Target: CBS domain-containing protein from Nitrososphaeria, possibly a single domain of it.

Target sequence: MLPEIKDIARKRKFLGLTQTELARLAGVSQSLIAKIEAGKTETSYSKAKAIFDTLERLRLKGTKRASDVMVKDIISVSSDDTVERAVNLMNEHAISQMPVFEKGAIVGSISERILVKLVSNGHSFQKLLKGKVRDVMNDSFPTVAEDTPLELLSSLLNFYPAVLVTRKDKLMGLVTRSDLLRPQYS

Starting minibinder: MNELEKFIKEAYDKNKKLLENNEEARRVVRNYLEKAREAKPSEWKEIEEEFLFLLKMFLRQKREEQ

The predicted pose of the binder on its target:
Amino acid sequence: MLPEIKDIARKRKFLGLTQTELARLAGVSQSLIAKIEAGKTETSYSKAKAIFDTLERLRLKGTKRASDVMVKDIISVSSDDTVERAVNLMNEHAISQMPVFEKGAIVGSISERILVKLVSNGHSFQKLLKGKVRDVMNDSFPTVAEDTPLELLSSLLNFYPAVLVTRKDKLMGLVTRSDLLRPQYS
Amino acid sequence: MNELEKFIKEAYDKNKKLLENNEEARRVVRNYLEKAREAKPSEWKEIEEEFLFLLKMFLRQKREEQ
Repeated sequence: MLPEIKDIARKRKFLGLTQTELARLAGVSQSLIAKIEAGKTETSYSKAKAIFDTLERLRLKGTKRASDVMVKDIISVSSDDTVERAVNLMNEHAISQMPVFEKGAIVGSISERILVKLVSNGHSFQKLLKGKVRDVMNDSFPTVAEDTPLELLSSLLNFYPAVLVTRKDKLMGLVTRSDLLRPQYS
Repeated sequence: MNELEKFIKEAYDKNKKLLENNEEARRVVRNYLEKAREAKPSEWKEIEEEFLFLLKMFLRQKREEQ
């Protein structure tokens, strides 16, 4: 069902937008928004579409949850694995970090960056490779529930490269900063 | 400068555009040039393999940031 132009004001107000803000986001003039909402003009199909597409995009952003965007196929290692195994998995799967498990529980994270930092500071790479993941791993990525709003998830990803999605302490998925920061379409 | 030092320097120079603004990459190159300078020839293969592995990580990290 196509949206009706009379609904623009209601949808805008529900999202908490001023006419000026909607105009900016939709790429139209504020005066056009004001005239449409007052019932004083018809608009072209392309401008109406731009306005409704903007309203729908923002509405969907407010309704999406972590489970709607997470990646379920998560590559991981045990805290008892060698660092070499973790590096091999990261190379094989073209990933830069992954969660670390111990006895079915998430206990940390390991990354190429922590290894590079340690070698840059003078640690022996061969000794690191032969060591255990637990001895070099970082703290776990933050965890959220499956029903966590995408807005909150996006805010966490400003501070963390990844966020884990769990259900009753079981890992259900992962959302990376890179995936959310990379535009799907500009 | 020995042959391992030449190899490390050439590998850095081939990738300089991607690495020159990465402080950690420059530190690793400097550290491995020093290791190569002080190493016995019997140690060169191990040092070369370590350097190439770290270089690959830097190049992959740069690509993923794009």

Every structure and outcome here is a computed prediction, and no binding has been measured.

## Trial 1: p.Glu64Tyr

The mutation p.Glu64Tyr ranks about level with the starting design, which remains the template, the best design so far. Near the end of binder helix 3, Glu64 hydrogen-bonds to target Ser96, whereas tyrosine finds no lasting partner. In this template, the bond appears dispensable.

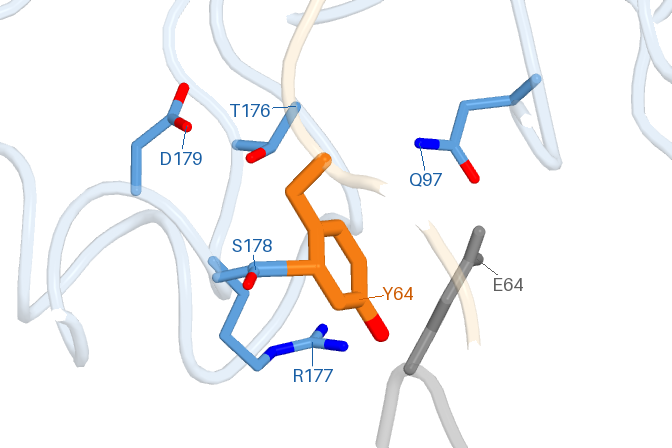
p.Glu64Tyr with the old binder laid onto the new pose, showing the old side chain in gray, the new in orange, and target Gln97 and Thr176 to Asp179 in blue. Here and below, any dashes link polar atoms that lie close in one sampled model; the text follows the consensus of the predictions, so the two can differ.

## Trial 2: p.Arg27Lys

With p.Arg27Lys in helix 2, predicted affinity holds steady, and the template keeps arginine. Lysine rests against target Ser120 but gives up arginine's hydrogen bonds to the Ser120 backbone and to Asn121. A new bond between binder Glu46 and target Gln126 may offset the loss.

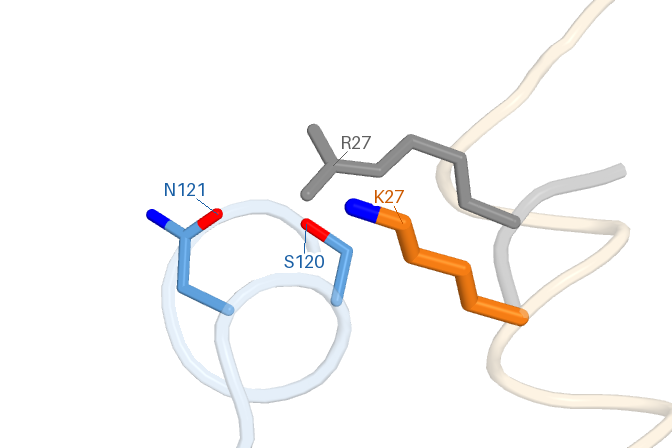
p.Arg27Lys beside target Ser120 and Asn121.

## Trial 3: p.Gln61Leu

The helix 3 mutation p.Gln61Leu ranks higher and enters the template. Glutamine only grazes target Glu112 and Arg113, while leucine settles against both. Charged side chains have nonpolar stems, and leucine probably covers these better than a polar amide does.

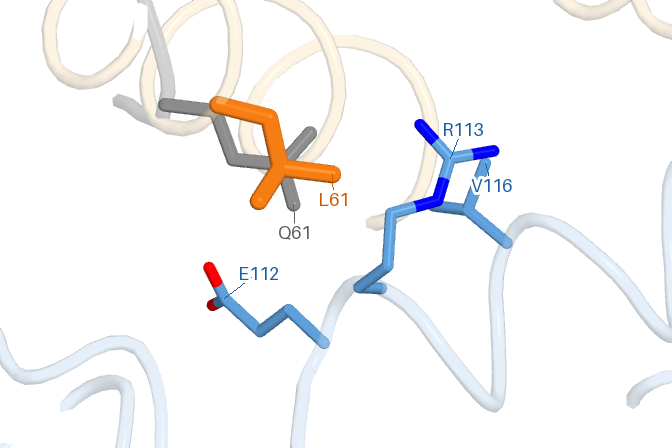
p.Gln61Leu with target Glu112, Arg113 and Val116.

## Trial 4: p.Val28Lys

Predicted affinity falls sharply with p.Val28Lys, so valine stays. From helix 2, Val28 sits against target Val119 and Ser120, and with lysine there the binder cannot be placed reliably. A long, charged side chain likely fits poorly where a small nonpolar one meets the target helix.

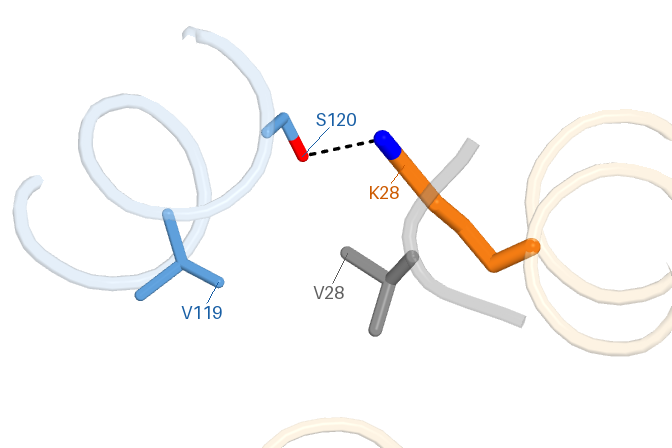
p.Val28Lys near target Val119 and Ser120.

## Trial 5: p.Glu24Asp

The variant p.Glu24Asp comes out far ahead in the prediction and becomes the template. Glutamate at this helix 2 position forms a salt bridge with target Arg113 and touches Ser120. Aspartate, one carbon shorter, pairs with target Lys117 instead and hydrogen-bonds to Ser120, lying close against both. The shorter reach seems to put the same charge where it can serve two partners. Binder Arg60 also gains contact with target Ile95.

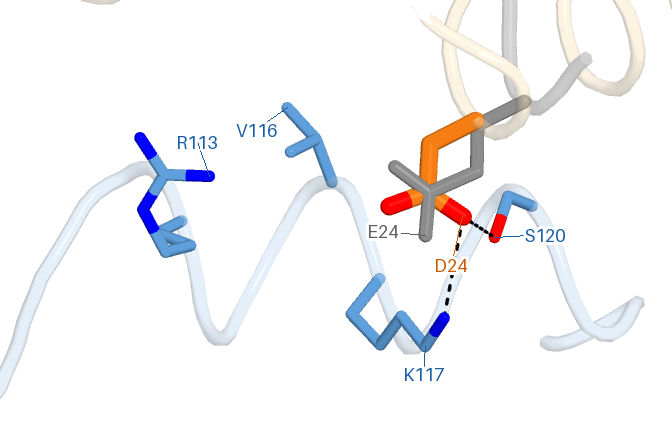
p.Glu24Asp with target Arg113, Val116, Lys117 and Ser120.

## Trial 6: p.Met57His

The modelled interaction gets much weaker with p.Met57His, and the mutation is dropped. Met57, in helix 3, lies against target Val87, Glu112, Val116 and Phe125. Histidine keeps Glu112 and Val116 and adds Arg113, but loses Val87 and Phe125, suggesting that a rigid, polar ring cannot span this largely hydrophobic patch as flexible methionine does. Some contacts form elsewhere, but binder Val28 parts from target Val119, and binder Arg60 from target Ala94 and Ile95.

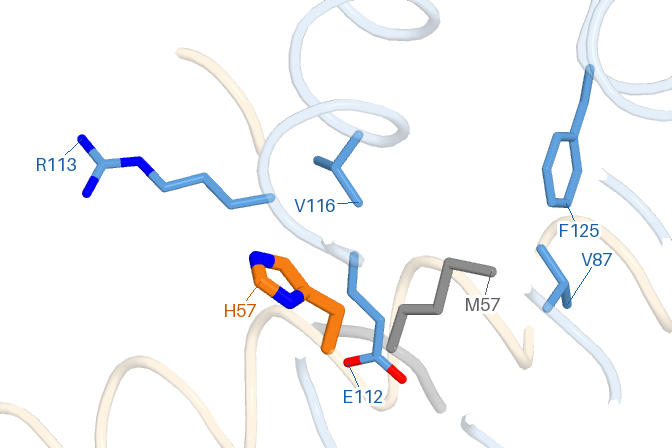
p.Met57His among target Val87, Glu112, Arg113, Val116 and Phe125.

## Trial 7: p.Arg27Phe + p.Leu54Asp

Together, p.Arg27Phe + p.Leu54Asp rank far lower, and neither is kept. In the template, Arg27 touches target Ser120 and hydrogen-bonds to Asn121, though it lies near the like charge of Lys117. Binder Leu54, in helix 3, meets target Val119 and Phe125. The variant yields no dependable complex. Burying an acid against those hydrophobic residues is a plausible cause, but the effects of the two mutations cannot be separated.

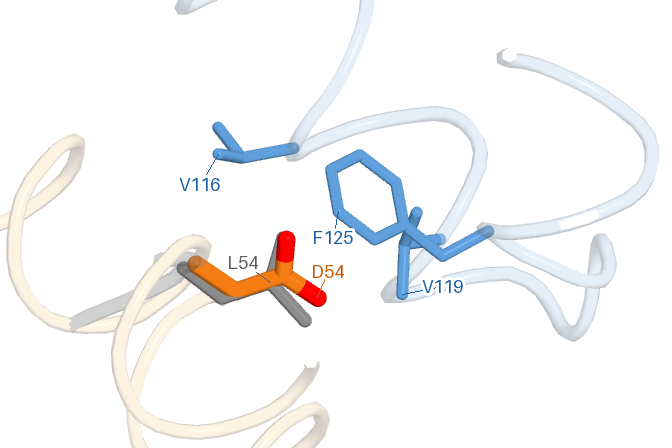
p.Leu54Asp with target Val116, Val119 and Phe125, the variant laid onto the earlier design's pose.

## Trial 8: p.Glu64Ser

The mutation p.Glu64Ser is expected to hurt considerably and is not adopted. Serine only brushes target Ser96, to which glutamate hydrogen-bonds. Binder Lys56 also loses its bond to target Asn91, and binder Arg60 its contacts with target Ala94 and Ile95. Since tyrosine gives up the Ser96 bond at no evident cost in trial 1, these wider losses or the changed template may matter more than that bond alone.

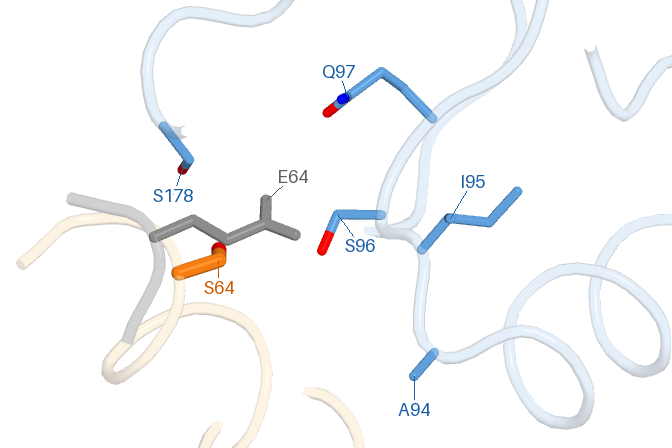
p.Glu64Ser with target Ala94 to Gln97 and Ser178.

## Trial 9: p.Asp24Leu

With p.Asp24Leu, the design comes out far behind in the prediction, and aspartate stays. Leucine lies against target Val116, Lys117 and Ser120 but can form neither the salt bridge nor the hydrogen bond. Binder Met57 also loses touch with target Phe125. Nonpolar contact appears a poor substitute for polar pairing here.

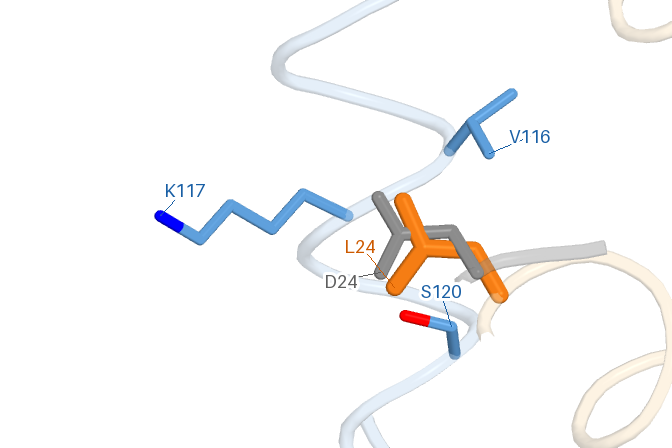
p.Asp24Leu beside target Val116, Lys117 and Ser120.

## Trial 10: p.Glu50Leu

In helix 3, p.Glu50Leu makes the modelled interaction much weaker, leaving the template as it is. Both side chains contact target Phe125 and Gln126, but only glutamate hydrogen-bonds to Gln126. Binder Glu46 picks up a bond to that residue, apparently without making up the difference. Binder Arg60 also comes away from target Ala94 and Ile95, which may add to the cost.

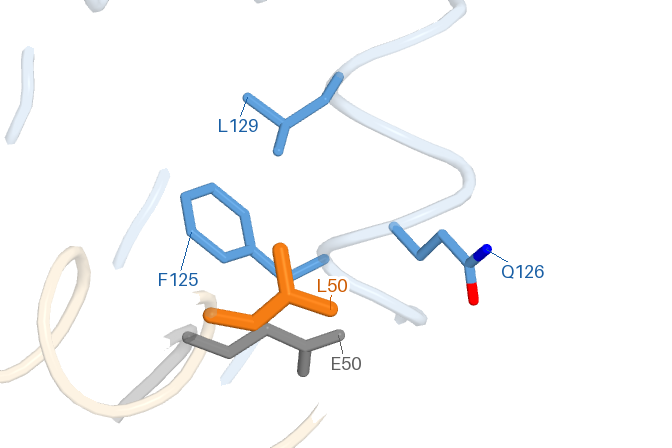
p.Glu50Leu with target Phe125, Gln126 and Leu129.

## Trial 11: p.Tyr32Phe + p.Glu50Val

Predicted affinity falls steeply with p.Tyr32Phe + p.Glu50Val, and both are discarded. Tyr32, in helix 2 of the template, only skims target Val119 and Phe125, while binder Glu50 bonds to target Gln126. The variant's position on the target is too uncertain to read contacts from. Valine cannot make that bond, which fits trial 10, though removing the tyrosine hydroxyl may also contribute.

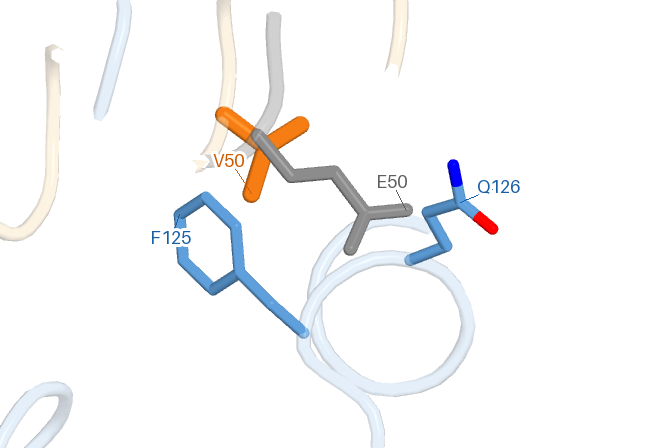
p.Glu50Val near target Phe125 and Gln126.

## Trial 12: p.Leu54Ile

The ranking is essentially unchanged by p.Leu54Ile, and the template retains leucine. Isoleucine keeps contact with target Phe125 but not Val119, and binder Glu46 slips off target Gln126. A hydrophobic side chain of the same size seems sufficient, despite its different branching.

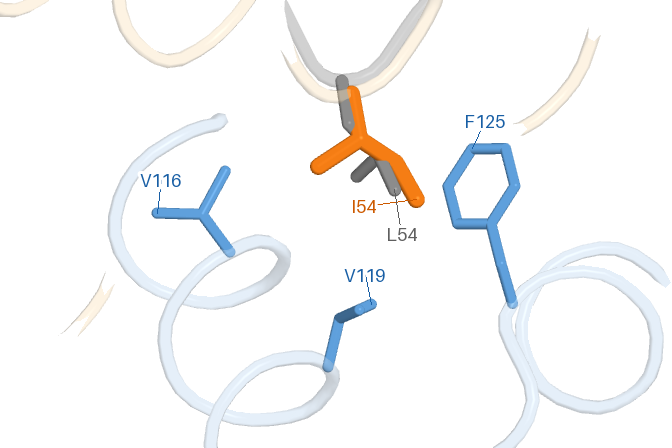
p.Leu54Ile with target Val116, Val119 and Phe125.

## Trial 13: p.Asp24Arg

The charge reversal p.Asp24Arg ranks much lower and is set aside. Arginine still touches target Lys117 and Ser120, but the hydrogen bond is gone and two neighbouring positive charges replace the salt bridge. Elsewhere, binder Arg27 gains a bond to the target's Ser120 backbone, and binder Arg60 loses target Ile95. Taken with glutamate and leucine, this suggests that position 24 needs both negative charge and short reach.

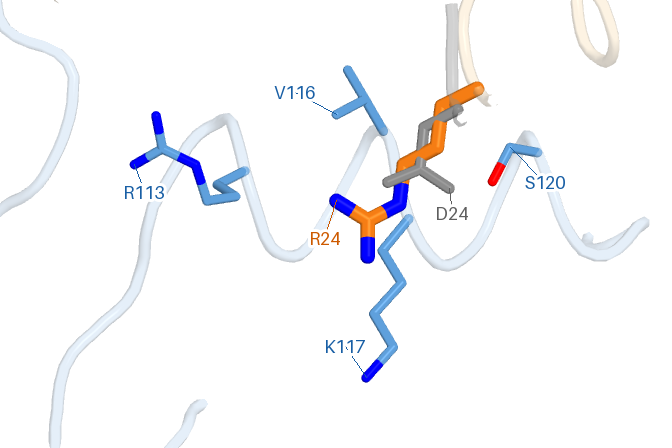
p.Asp24Arg with target Arg113, Val116, Lys117 and Ser120.

## Trial 14: p.Leu54Tyr

Introducing p.Leu54Tyr is expected to hurt badly, so leucine remains. Leucine fits against target Val119 and Phe125, whereas the tyrosine variant has no trustworthy placement. Given that isoleucine is tolerated, the ring and its hydroxyl are probably too bulky or too polar for this space.

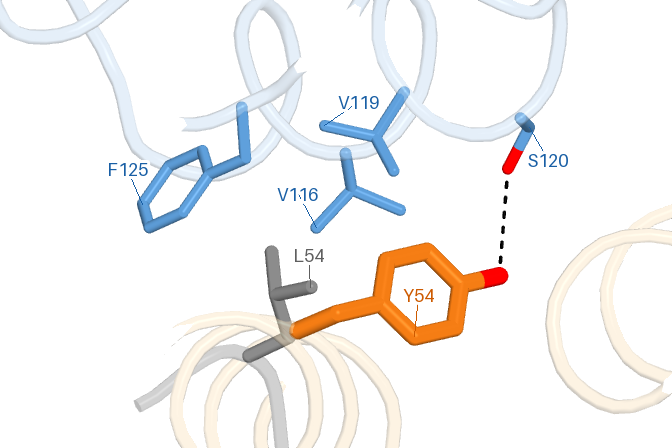
p.Leu54Tyr near target Val116, Val119, Ser120 and Phe125.

## Trial 15: p.Asn15His

Predicted affinity rises with p.Asn15His, which is carried into the template. Neither asparagine nor histidine at this helix 1 position makes consistent contact with the target, so the contacts do not explain the gain.

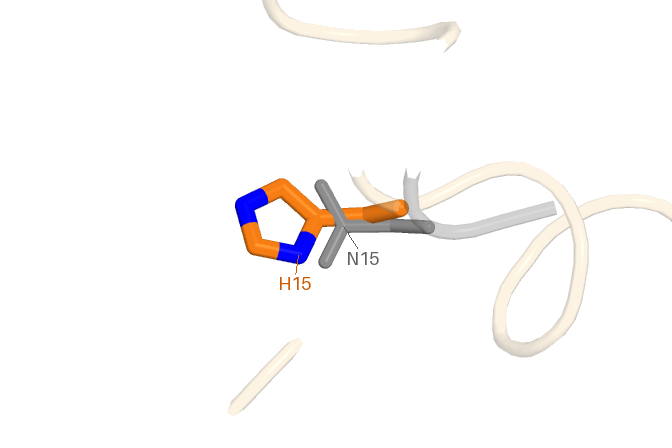
p.Asn15His, with no target residue close enough to draw.

## Trial 16: p.Glu10Ala

Also in helix 1, p.Glu10Ala comes out about even in the prediction and is not taken up. Neither side chain engages the target in a sustained way, consistent with a position outside the interface.

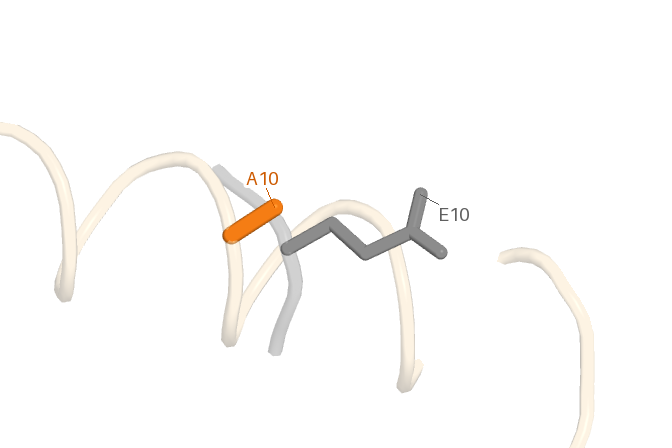
p.Glu10Ala, with no target residue near enough to show.

## Trial 17: p.Arg60Lys

The modelled interaction is about as strong with p.Arg60Lys, and the template keeps arginine. From helix 3, either residue lies along target Ala94, Ile95 and Ser96 and forms a salt bridge with Glu112. Lysine adds hydrogen bonds to the backbone of target Met90 and Ile95 without evident benefit. What counts may be the long, positively charged side chain that both provide.

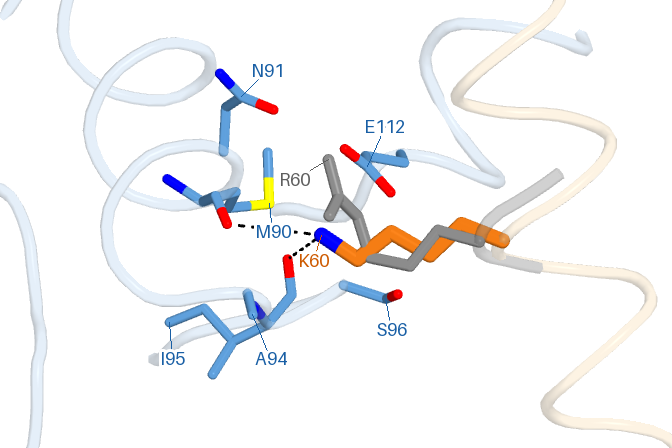
p.Arg60Lys among target Met90, Asn91, Ala94 to Ser96 and Glu112.

## Trial 18: p.Asn31Ile + p.Lys62Ala

The pair p.Asn31Ile + p.Lys62Ala is expected to help, and both join the template. In helix 2, Asn31 hardly reaches target Val119 and Ser120, while isoleucine rests against Ser120. Position 62, in helix 3, has no persistent target contact before or after. Closer packing at position 31 could explain the gain, but neither mutation is tested alone.

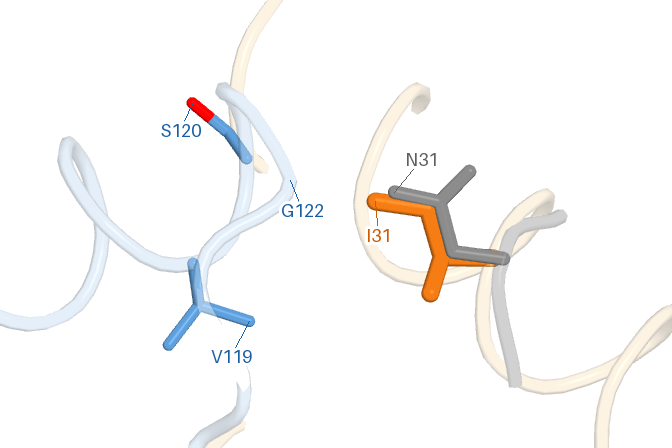
p.Asn31Ile with target Val119, Ser120 and Gly122.

## What the target wants

The best design overall carries p.Asn15His + p.Glu24Asp + p.Asn31Ile + p.Gln61Leu + p.Lys62Ala. It ranks far higher than the start, and its interface is predicted with confidence.

Final minibinder: MNELEKFIKEAYDKHKKLLENNEDARRVVRIYLEKAREAKPSEWKEIEEEFLFLLKMFLRLAREEQ

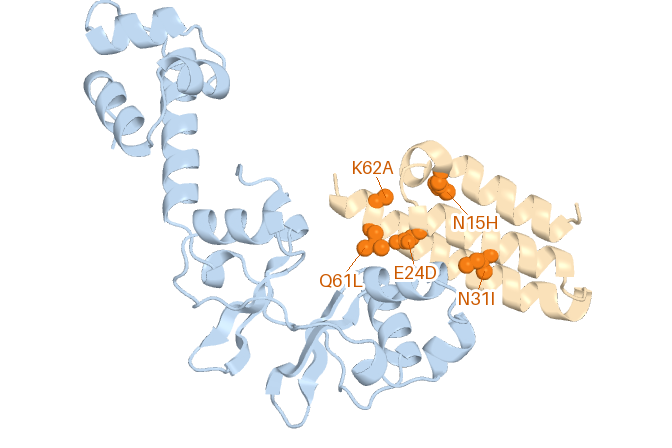
The final complex, with the target in pale blue, the binder in pale orange and side chains that differ from the start as orange spheres.

The predictions favor a hydrophobic face on binder helices 2 and 3, covering target Val87, Val116, Val119 and Phe125. That means compact valine at 28, leucine or isoleucine at 54 and flexible methionine at 57, alongside Phe53 and Phe58, which are never varied. At the edges, leucine is favored at 61, against target Glu112 and Arg113. Isoleucine at 31 is supported only together with alanine at 62, and histidine at 15 is favored for reasons the interface does not reveal.

Around this face, the predictions favor well-matched polar side chains: aspartate at 24 for target Lys117 and Ser120, glutamate at 50 for target Gln126, and arginine or lysine at 60 for target Glu112. Binder position 27 accepts arginine or lysine. At 64, glutamate reaches target Ser96, though tyrosine does about as well in the starting design.

The predictions argue against lysine at 28, histidine at 57, and tyrosine or probably aspartate at 54, all of which bring charge, polarity or bulk into the hydrophobic face. They also disfavor leucine or arginine at 24, a nonpolar replacement at 50 and serine at 64.